Tuning a minibinder against a Citrobacter gp53-like domain

A tryptophan, its broad indole ring projecting from a strand, was the most distinctive residue at the binding site of a gp53-like domain-containing protein from the Citrobacter freundii complex. An 84-residue minibinder was mutated against this target. All structures and binding effects described here were computed, and none was measured.

Target sequence: MSKWTSLKADYGWRLTPDGFLEQWGRGNYGNGDGDFVIPFPNRCVFVLISSDPNDTSYAEISQAFPISNSKFRVGCATAEGNNVNPANLTCNWYAKGW

Starting binder: MSMLKKIIKAIVETLPDKGDDNVVILVKSFISKIDEEGDDEISDEIKSKLREILEEVNNSKSLSSERIESIKIRLKEILEEFLQ

The predicted pose of the binder on its target:
Amino acid sequence: MSKWTSLKADYGWRLTPDGFLEQWGRGNYGNGDGDFVIPFPNRCVFVLISSDPNDTSYAEISQAFPISNSKFRVGCATAEGNNVNPANLTCNWYAKGW
Amino acid sequence: MSMLKKIIKAIVETLPDKGDDNVVILVKSFISKIDEEGDDEISDEIKSKLREILEEVNNSKSLSSERIESIKIRLKEILEEFLQ
Repeated sequence: MSKWTSLKADYGWRLTPDGFLEQWGRGNYGNGDGDFVIPFPNRCVFVLISSDPNDTSYAEISQAFPISNSKFRVGCATAEGNNVNPANLTCNWYAKGW
Repeated sequence: MSMLKKIIKAIVETLPDKGDDNVVILVKSFISKIDEEGDDEISDEIKSKLREILEEVNNSKSLSSERIESIKIRLKEILEEFLQ
């Protein structure tokens, strides 16, 4: 299993034997663009994103999608009662492509 | 072209416009993995040059934009040498 070691950090990437590239990261995101750890040589298929709320008395909303081989666009908001407001949230993301 | 070379070509193409924090992330995630993997595709000379950049990033609590730009230039040159 010697060729599958990697940096143990809040971000990383791995190239699978079938030629797909997987990436993940953690950071603070608002409504704007985030960077993949490394660029996909061809394209990113999808980005999954979630946030880490302090408690469950309000909702944290996060969404992301690829906009290029090196960047994804993020939208983040909080919802409490009838109010939905843009926010910067600590989010974890995962992306897959080639 | 190998998948590693394709990734490195994409790094070279996107590096000039990469933000400072993302340069640090790239250096740590990419170079440390190559150094750990012992990839035979990359010469010991190139690995040594890459390792110097990784050490500079790891030994600094923070890096000025000037040093980040210097790192970008040096990293691009090293990776272009590999792609030759």

The binder's first helix lay along target Ile38, Pro39 and Pro41, its second covered target Tyr11 and Trp13, and the loop between them met target Asp35. Each step mutated the best binder so far, called the working design.

Step 1 changed Ile11 to Leu, Lys18 to Arg, Ile25 to Ala and Glu36 to Arg. Ile11 had rested on target Pro39, Lys18 had formed a salt bridge with target Asp35, Ile25 had covered target Tyr11 and Val37, and Glu36 had grazed target Ser6. Binding was expected to be far weaker than the starting design's. The variant could not be placed reliably on the target, so no single mutation could be blamed.

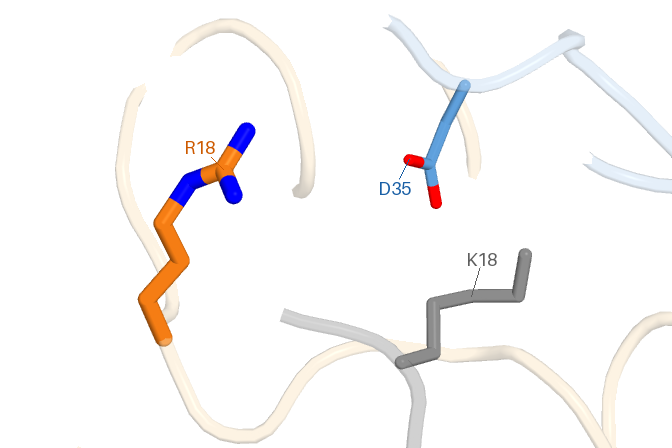
Lys18 to Arg, overlaid on the earlier pose near target Asp35, with the old side chain gray, the new one orange and the target blue. Dashes in these pictures mark polar contacts in a single prediction; the discussion ignores those that don't recur across predictions.

Step 2 changed Asn22 to Leu and Leu26 to Val. Asn22 had hydrogen-bonded to target Asp35, while Leu26 had brushed target Val37 and Ile38. Predicted affinity came out behind the working design's. Leu22 still lay against the aspartate, but a hydrocarbon side chain cannot hydrogen-bond to a carboxylate, which may explain the loss. Val26 grazed only target Val37.

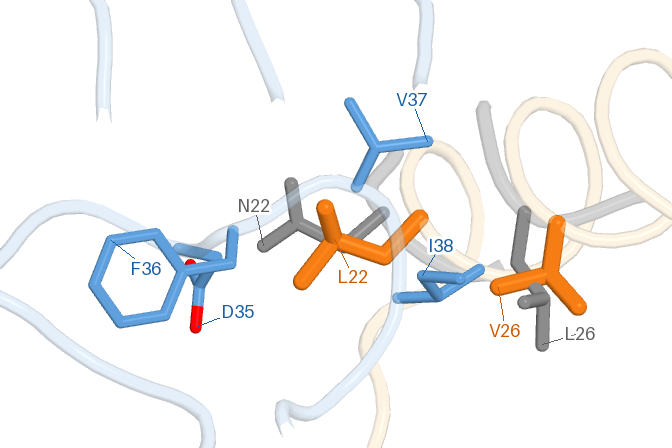
Asn22 to Leu and Leu26 to Val, with target Asp35, Phe36, Val37 and Ile38.

Step 3 changed Met3 to Val and Glu36 to Ser. Met3 had nestled against target Leu15, Pro41 and Trp98, whereas Glu36 had only skimmed target Ser6. The modelled association was far weaker than in the working design, and no dependable complex emerged. Short, branched valine may have lacked methionine's reach, though its effect was not isolated.

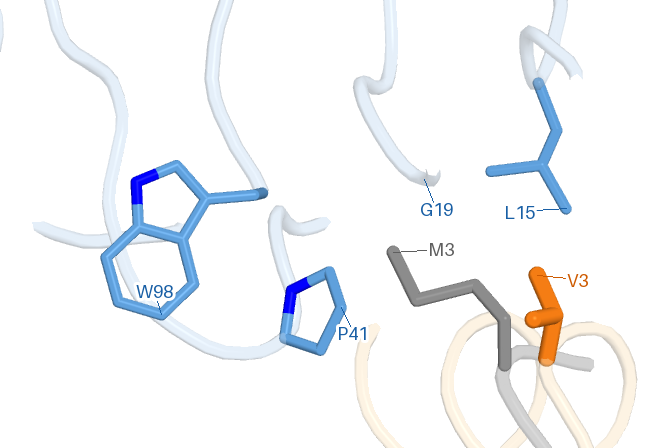
Met3 to Val, overlaid on the earlier pose, with target Leu15, Pro41 and Trp98.

Step 4 changed Asn22 to Ser and Ser29 to Asp. Asn22 had bonded to target Asp35, and Ser29 had touched target Tyr11 and made a backbone hydrogen bond to target Trp13. With these mutations the binder was predicted to bind far better, and it became the working design. Ser22 kept the bond to target Asp35, while Asp29 hydrogen-bonded to target Trp13 and lay against target Leu7 and Val37. Binder Lys18 now bonded to the backbone of target Phe36 and Val37, and binder Asp17 gained a backbone bond to target Lys71. The smaller serine may have let the loop settle closer, but either mutation could have driven the gain.

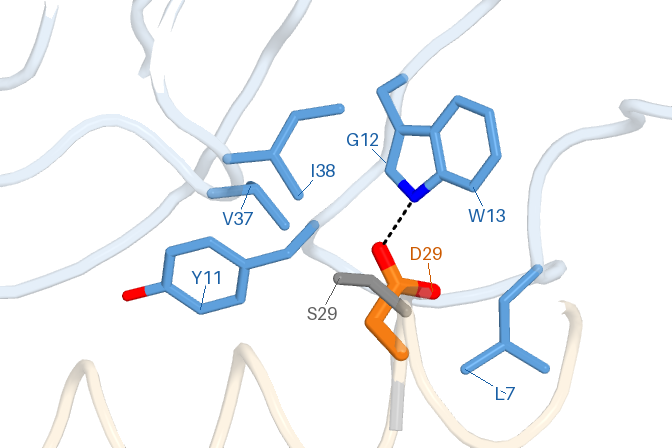
Ser29 to Asp, with target Leu7, Tyr11, Trp13 and Val37.

Step 5 changed Lys18 to Tyr and Asp39 to Val. Lys18 had bonded to the backbone of target Phe36 and Val37; Asp39 had no lasting contact. The variant performed worse than the working design in the prediction. Tyr18 lay against target Asp35 and Ser70 and kept the bond to target Phe36, but not to Val37. That loss may have mattered, as may putting a hydrophobic valine in a loop.

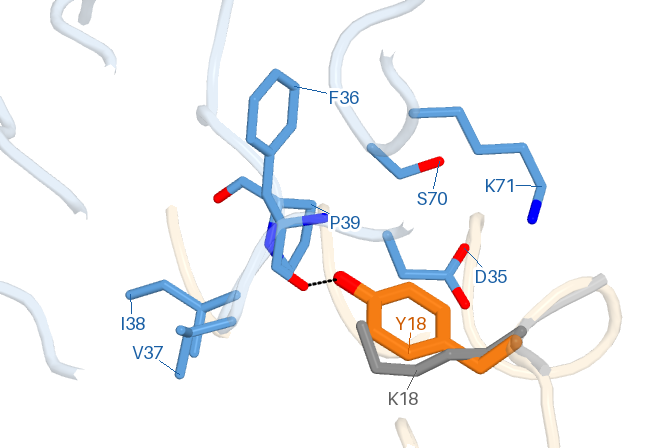
Lys18 to Tyr, with target Asp35, Phe36, Val37 and Ser70.

Step 6 changed Ile11 to Leu and Leu26 to Tyr. Ile11 had sat on target Pro39, and Leu26 had lightly touched target Val37 and Ile38. The pair was predicted to be highly detrimental to binding. No trustworthy pose was found, so crowding by the larger tyrosine remained only a guess.

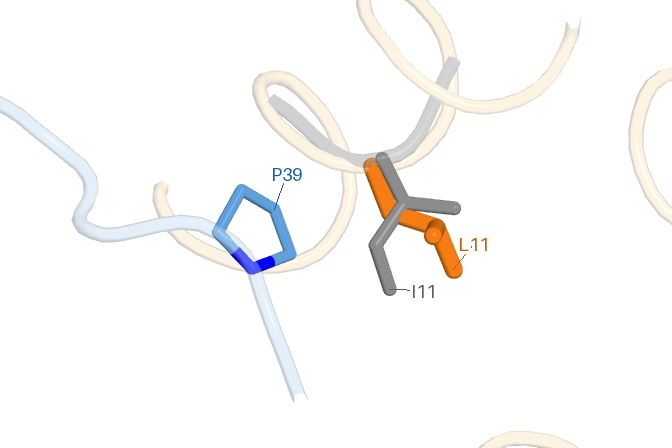
Ile11 to Leu, beside target Pro39.

Step 7 changed Leu4 to Ile and Asp17 to Glu. Leu4 had no persistent partner, and Asp17 had made a backbone bond to target Lys71. Binding was expected to be weaker than the working design's. Glu17 kept that bond and Ile4 stayed clear of the target, while binder Lys33 shifted from target Thr5 and Ser6 to the backbone of target Trp13. The contacts did not clearly explain the cost of such conservative mutations.

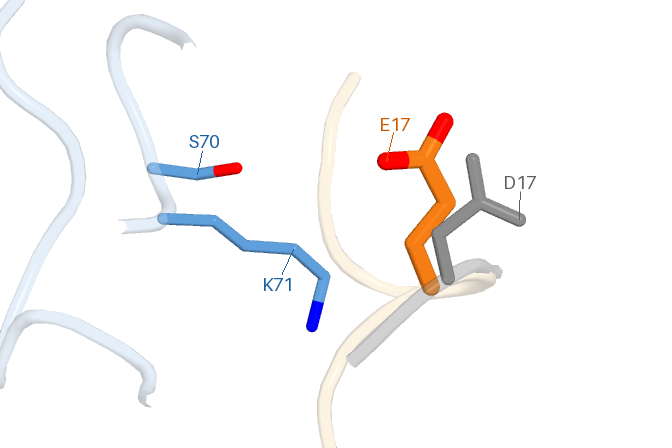
Asp17 to Glu, with target Ser70 and Lys71.

Step 8 changed Lys18 to Ile and Ile25 to Glu. Lys18 had held the backbone of target Phe36 and Val37, and Ile25 had leaned on target Tyr11. Computed affinity fell far behind, with no reliable placement of the binder. Either mutation could have been responsible: isoleucine's side chain donates no hydrogen bonds, and glutamate would put a charge where a nonpolar group had met an aromatic ring.

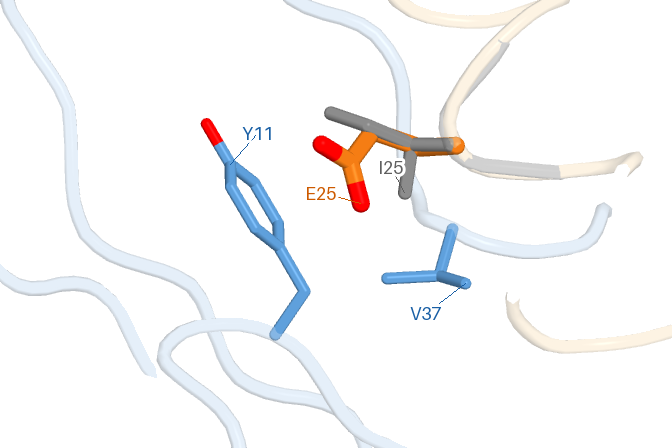
Ile25 to Glu, overlaid on the earlier pose, with target Tyr11 and Val37.

Step 9 changed Met3 to Leu, Asp29 to Ser, Lys33 to Gln and Glu37 to Asp. Met3 had touched target Leu15, Asp29 target Leu7, Trp13 and Val37, and Lys33 target Thr5 through Leu7 and Trp13; Glu37 had no regular partner. The modelled association was far weaker. Leu3 kept its contact, Ser29 moved to target Tyr11, Gln33 bonded to the backbone of target Thr5 and Leu7, and Asp37 bonded to target Thr5. Farther away, binder Asp17 and Lys18 lost their bonds to target Lys71 and Phe36, suggesting that local gains came with a costly shift of the binder.

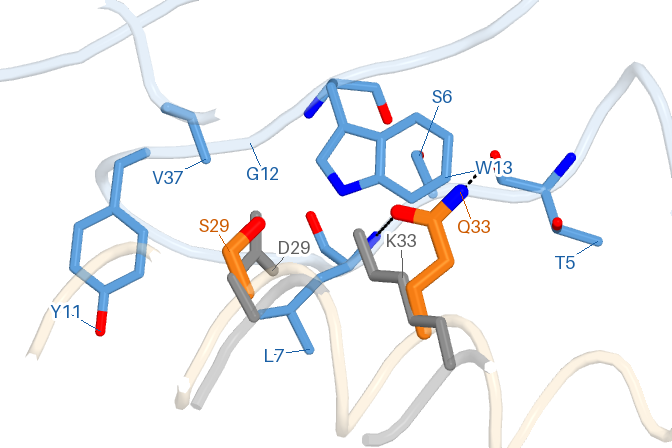
Lys33 to Gln and Asp29 to Ser, with target Thr5, Leu7, Tyr11 and Trp13.

Step 10 changed Leu4 to Ala and Leu26 to Phe. Leu4 had made no stable contact, and Leu26 had just reached target Val37 and Ile38. The binder was predicted to bind worse. Phe26 pressed on target Ile38, and binder Ala4, Ile7 and Ile8 met target Trp4. However, binder Ile7 lost target Ile38 and binder Lys6 lost target Pro41, so the new ring may have displaced useful packing.

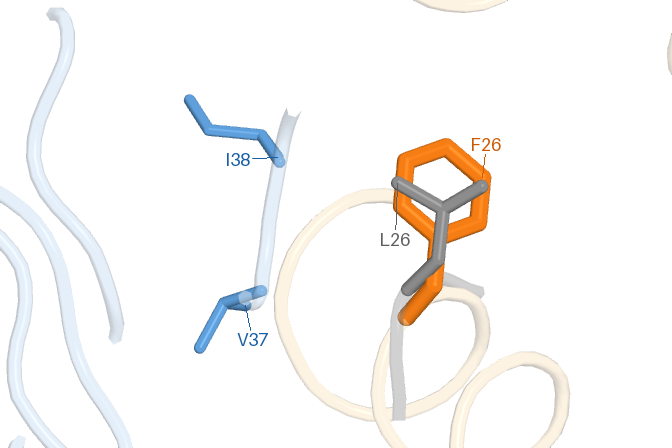
Leu26 to Phe, with target Val37 and Ile38.

Step 11 changed Met3 to Ser and Asp29 to Trp. Met3 had rested on target Leu15, and Asp29 had bonded to target Trp13 beside target Leu7 and Val37. In the computation, the variant performed worse than the working design. Ser3 hardly reached target Leu15, and Trp29 lay on target Leu7 and Trp13 without the hydrogen bond. The added bulk apparently did not repay those losses.

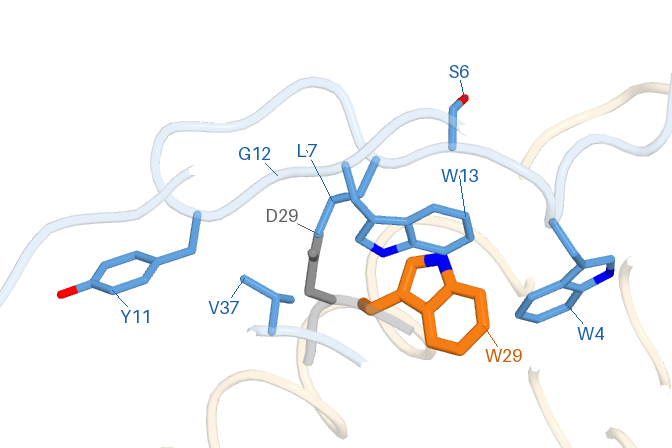
Asp29 to Trp, with target Leu7, Tyr11, Trp13 and Val37.

Step 12 changed Ala10 to Arg, Ile11 to Val, Asp17 to Leu and Glu36 to Phe. Ala10 and Ile11 had shared target Pro39, Asp17 had made its backbone bond to target Lys71, and Glu36 had no lasting contact. The set was predicted to be severely detrimental to binding and gave no credible pose. A long, charged arginine might have fitted poorly against the proline, but the cause remained unresolved.

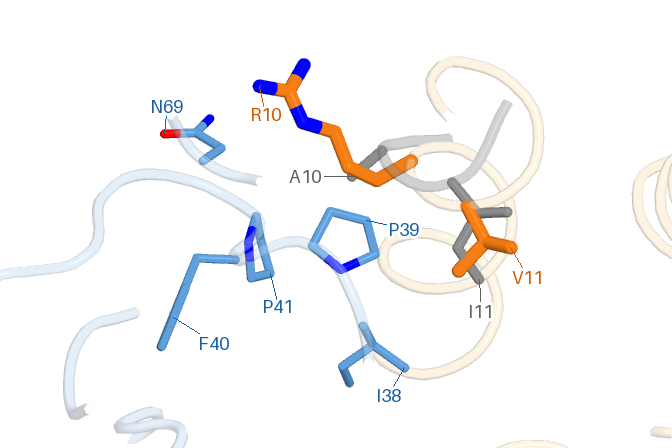
Ala10 to Arg and Ile11 to Val, with target Ile38, Pro39 and Pro41.

Step 13 changed Met3 to His and Asp29 to Gly. Met3 had contacted target Leu15, and Asp29 target Leu7, Trp13 and Val37. Binding was expected to be far weaker. His3 touched target Leu15 and Gly19, and Gly29 offered only a backbone bond to target Trp13. Binder Asp17, Lys18 and Gly19 lost bonds to target Lys71, Val37 and Asp35, respectively. Flexible glycine may have loosened the second helix and the loop before it.

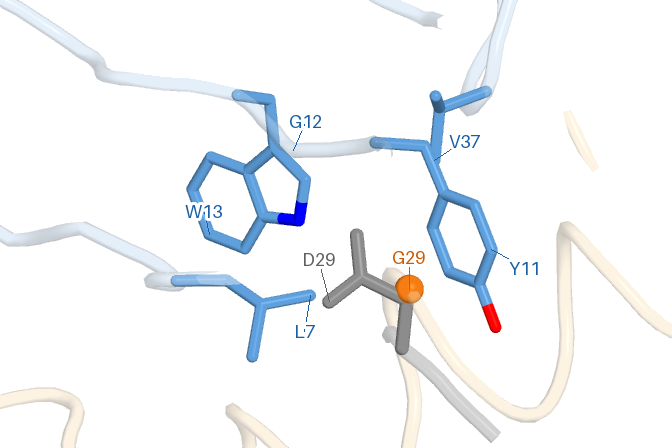
Asp29 to Gly, with target Leu7, Trp13 and Val37.

Step 14 changed Lys18 to Tyr, Asp29 to Ser, Leu63 to Phe and Glu80 to Lys. Lys18 had bonded to the backbone of target Phe36 and Val37, and Asp29 to target Trp13; Leu63 and Glu80 had no regular target partners. Predicted affinity came out ahead, and all four mutations entered the working design. Tyr18 lay on target Asp35, Ser29 only skimmed target Leu7, Trp13 and Val37, and binder Met3, Ile7 and Lys33 gained packing against target Trp4. Burying that indole may have supplied the gain. Tyr18 and Ser29 had each appeared in a losing variant, so the accompanying mutations seemed to matter.

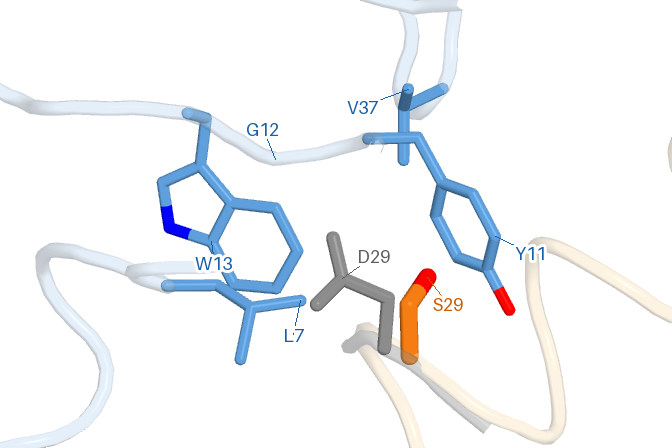
Asp29 to Ser, with target Leu7, Trp13 and Val37.

Step 15 changed Leu4 to Glu, Ala10 to Leu, Gly19 to Ala and Lys33 to Gly. Leu4 had touched target Trp4, Ala10 target Pro39, Gly19 target Asp35, and Lys33 target Trp4, Leu7 and Trp13. The modelled association was weaker than in the working design. Leu10 added target Pro41 and Ala19 kept the backbone bond, but Glu4 turned to target Met1 and Gly33 merely grazed target Lys3. Binder Met3 and Ile7 also left target Trp4, so uncovering that ring was a plausible cause.

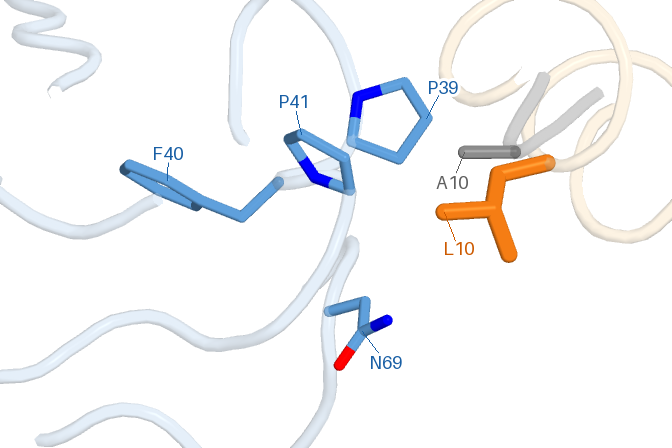
Ala10 to Leu, with target Pro39, Phe40 and Pro41.

Step 16 changed Ile11 to Leu, Tyr18 to Arg, Ser29 to Trp and Lys33 to Leu. Ile11 had met target Pro39, Tyr18 target Asp35, and Lys33 target Trp4, Leu7 and Trp13, while Ser29 had made only glancing contacts. The binder was predicted to bind worse. Leu11 retained the proline contact, Arg18 bonded to the backbone of target Phe36 and Val37, and Trp29 reached target Ala9 and Tyr11. Leu33 lay on target Ser6 and Trp13, but neither it nor binder Ile34 held target Trp4, which again may have outweighed the additions.

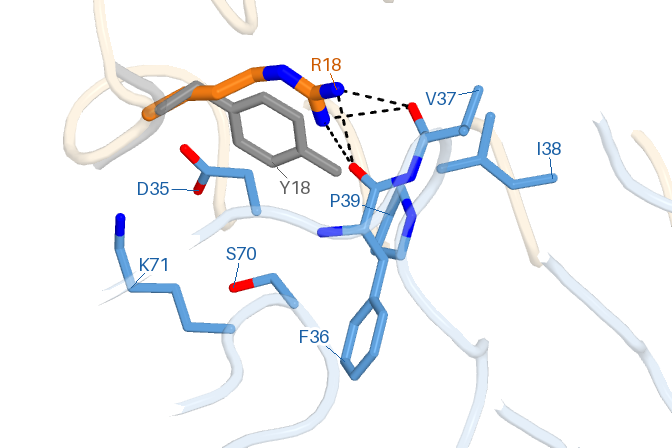
Tyr18 to Arg, with target Asp35, Phe36 and Val37.

Step 17 changed Lys5 to Glu and Lys28 to Arg. Neither lysine had consistently touched the target. The pair was predicted to be roughly neutral for binding, and the working design stayed as it was. Neither new side chain engaged the target, which probably explained the indifference.

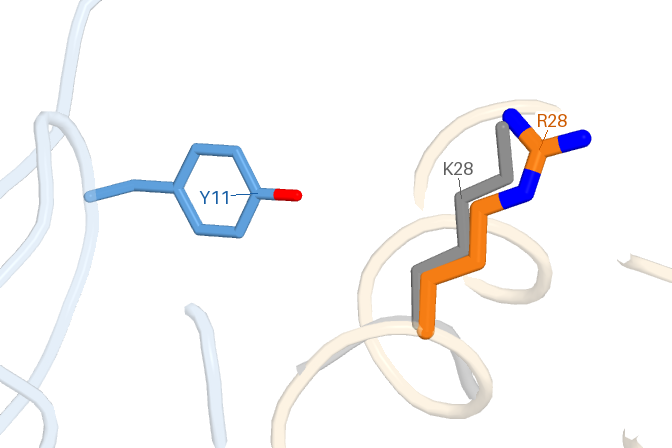
Lys28 to Arg, near target Tyr11.

The best design was that of step 14, predicted to bind far better than the start. It carried Lys18 to Tyr, Asn22 to Ser, Leu63 to Phe and Glu80 to Lys, with position 29 back at serine, and its interface was modelled with confidence.

Final binder: MSMLKKIIKAIVETLPDYGDDSVVILVKSFISKIDEEGDDEISDEIKSKLREILEEVNNSKSFSSERIESIKIRLKEILKEFLQ

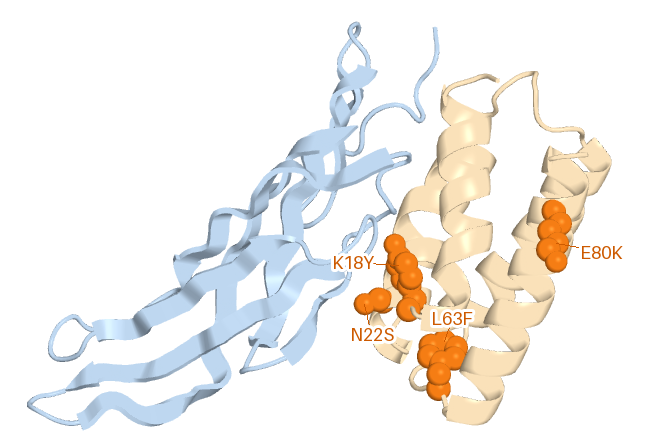
The final complex, with the target pale blue, the binder pale orange and side chains that differ from the start as orange spheres.

The predictions favored a largely nonpolar face across two helices. On the first, binder Met3, Leu4 and Ile7 together covered target Trp4, Leu15, Ile38 and Pro41, while small Ala10 and branched Ile11 met target Pro39. On the second, binder Ile25 rested on target Tyr11, and aromatic Phe30 and the long side chain of Lys33 spanned target Trp4 and Trp13. Target Asp35 was best served by hydrogen bonds from binder Ser22 and the Gly19 backbone, with Tyr18 alongside. At binder position 29, compact polar Asp or Ser did well, depending on context.

The predictions disfavored variants that replaced binder Met3, Ile11, Ile25 or Lys33, made position 22 hydrophobic, put an aromatic ring at 26, or put Trp or Gly at 29. Because mutations always came in groups, these were tendencies only. Overall, they favored keeping the loop seated at target Asp35 and both target tryptophans covered over adding contacts elsewhere.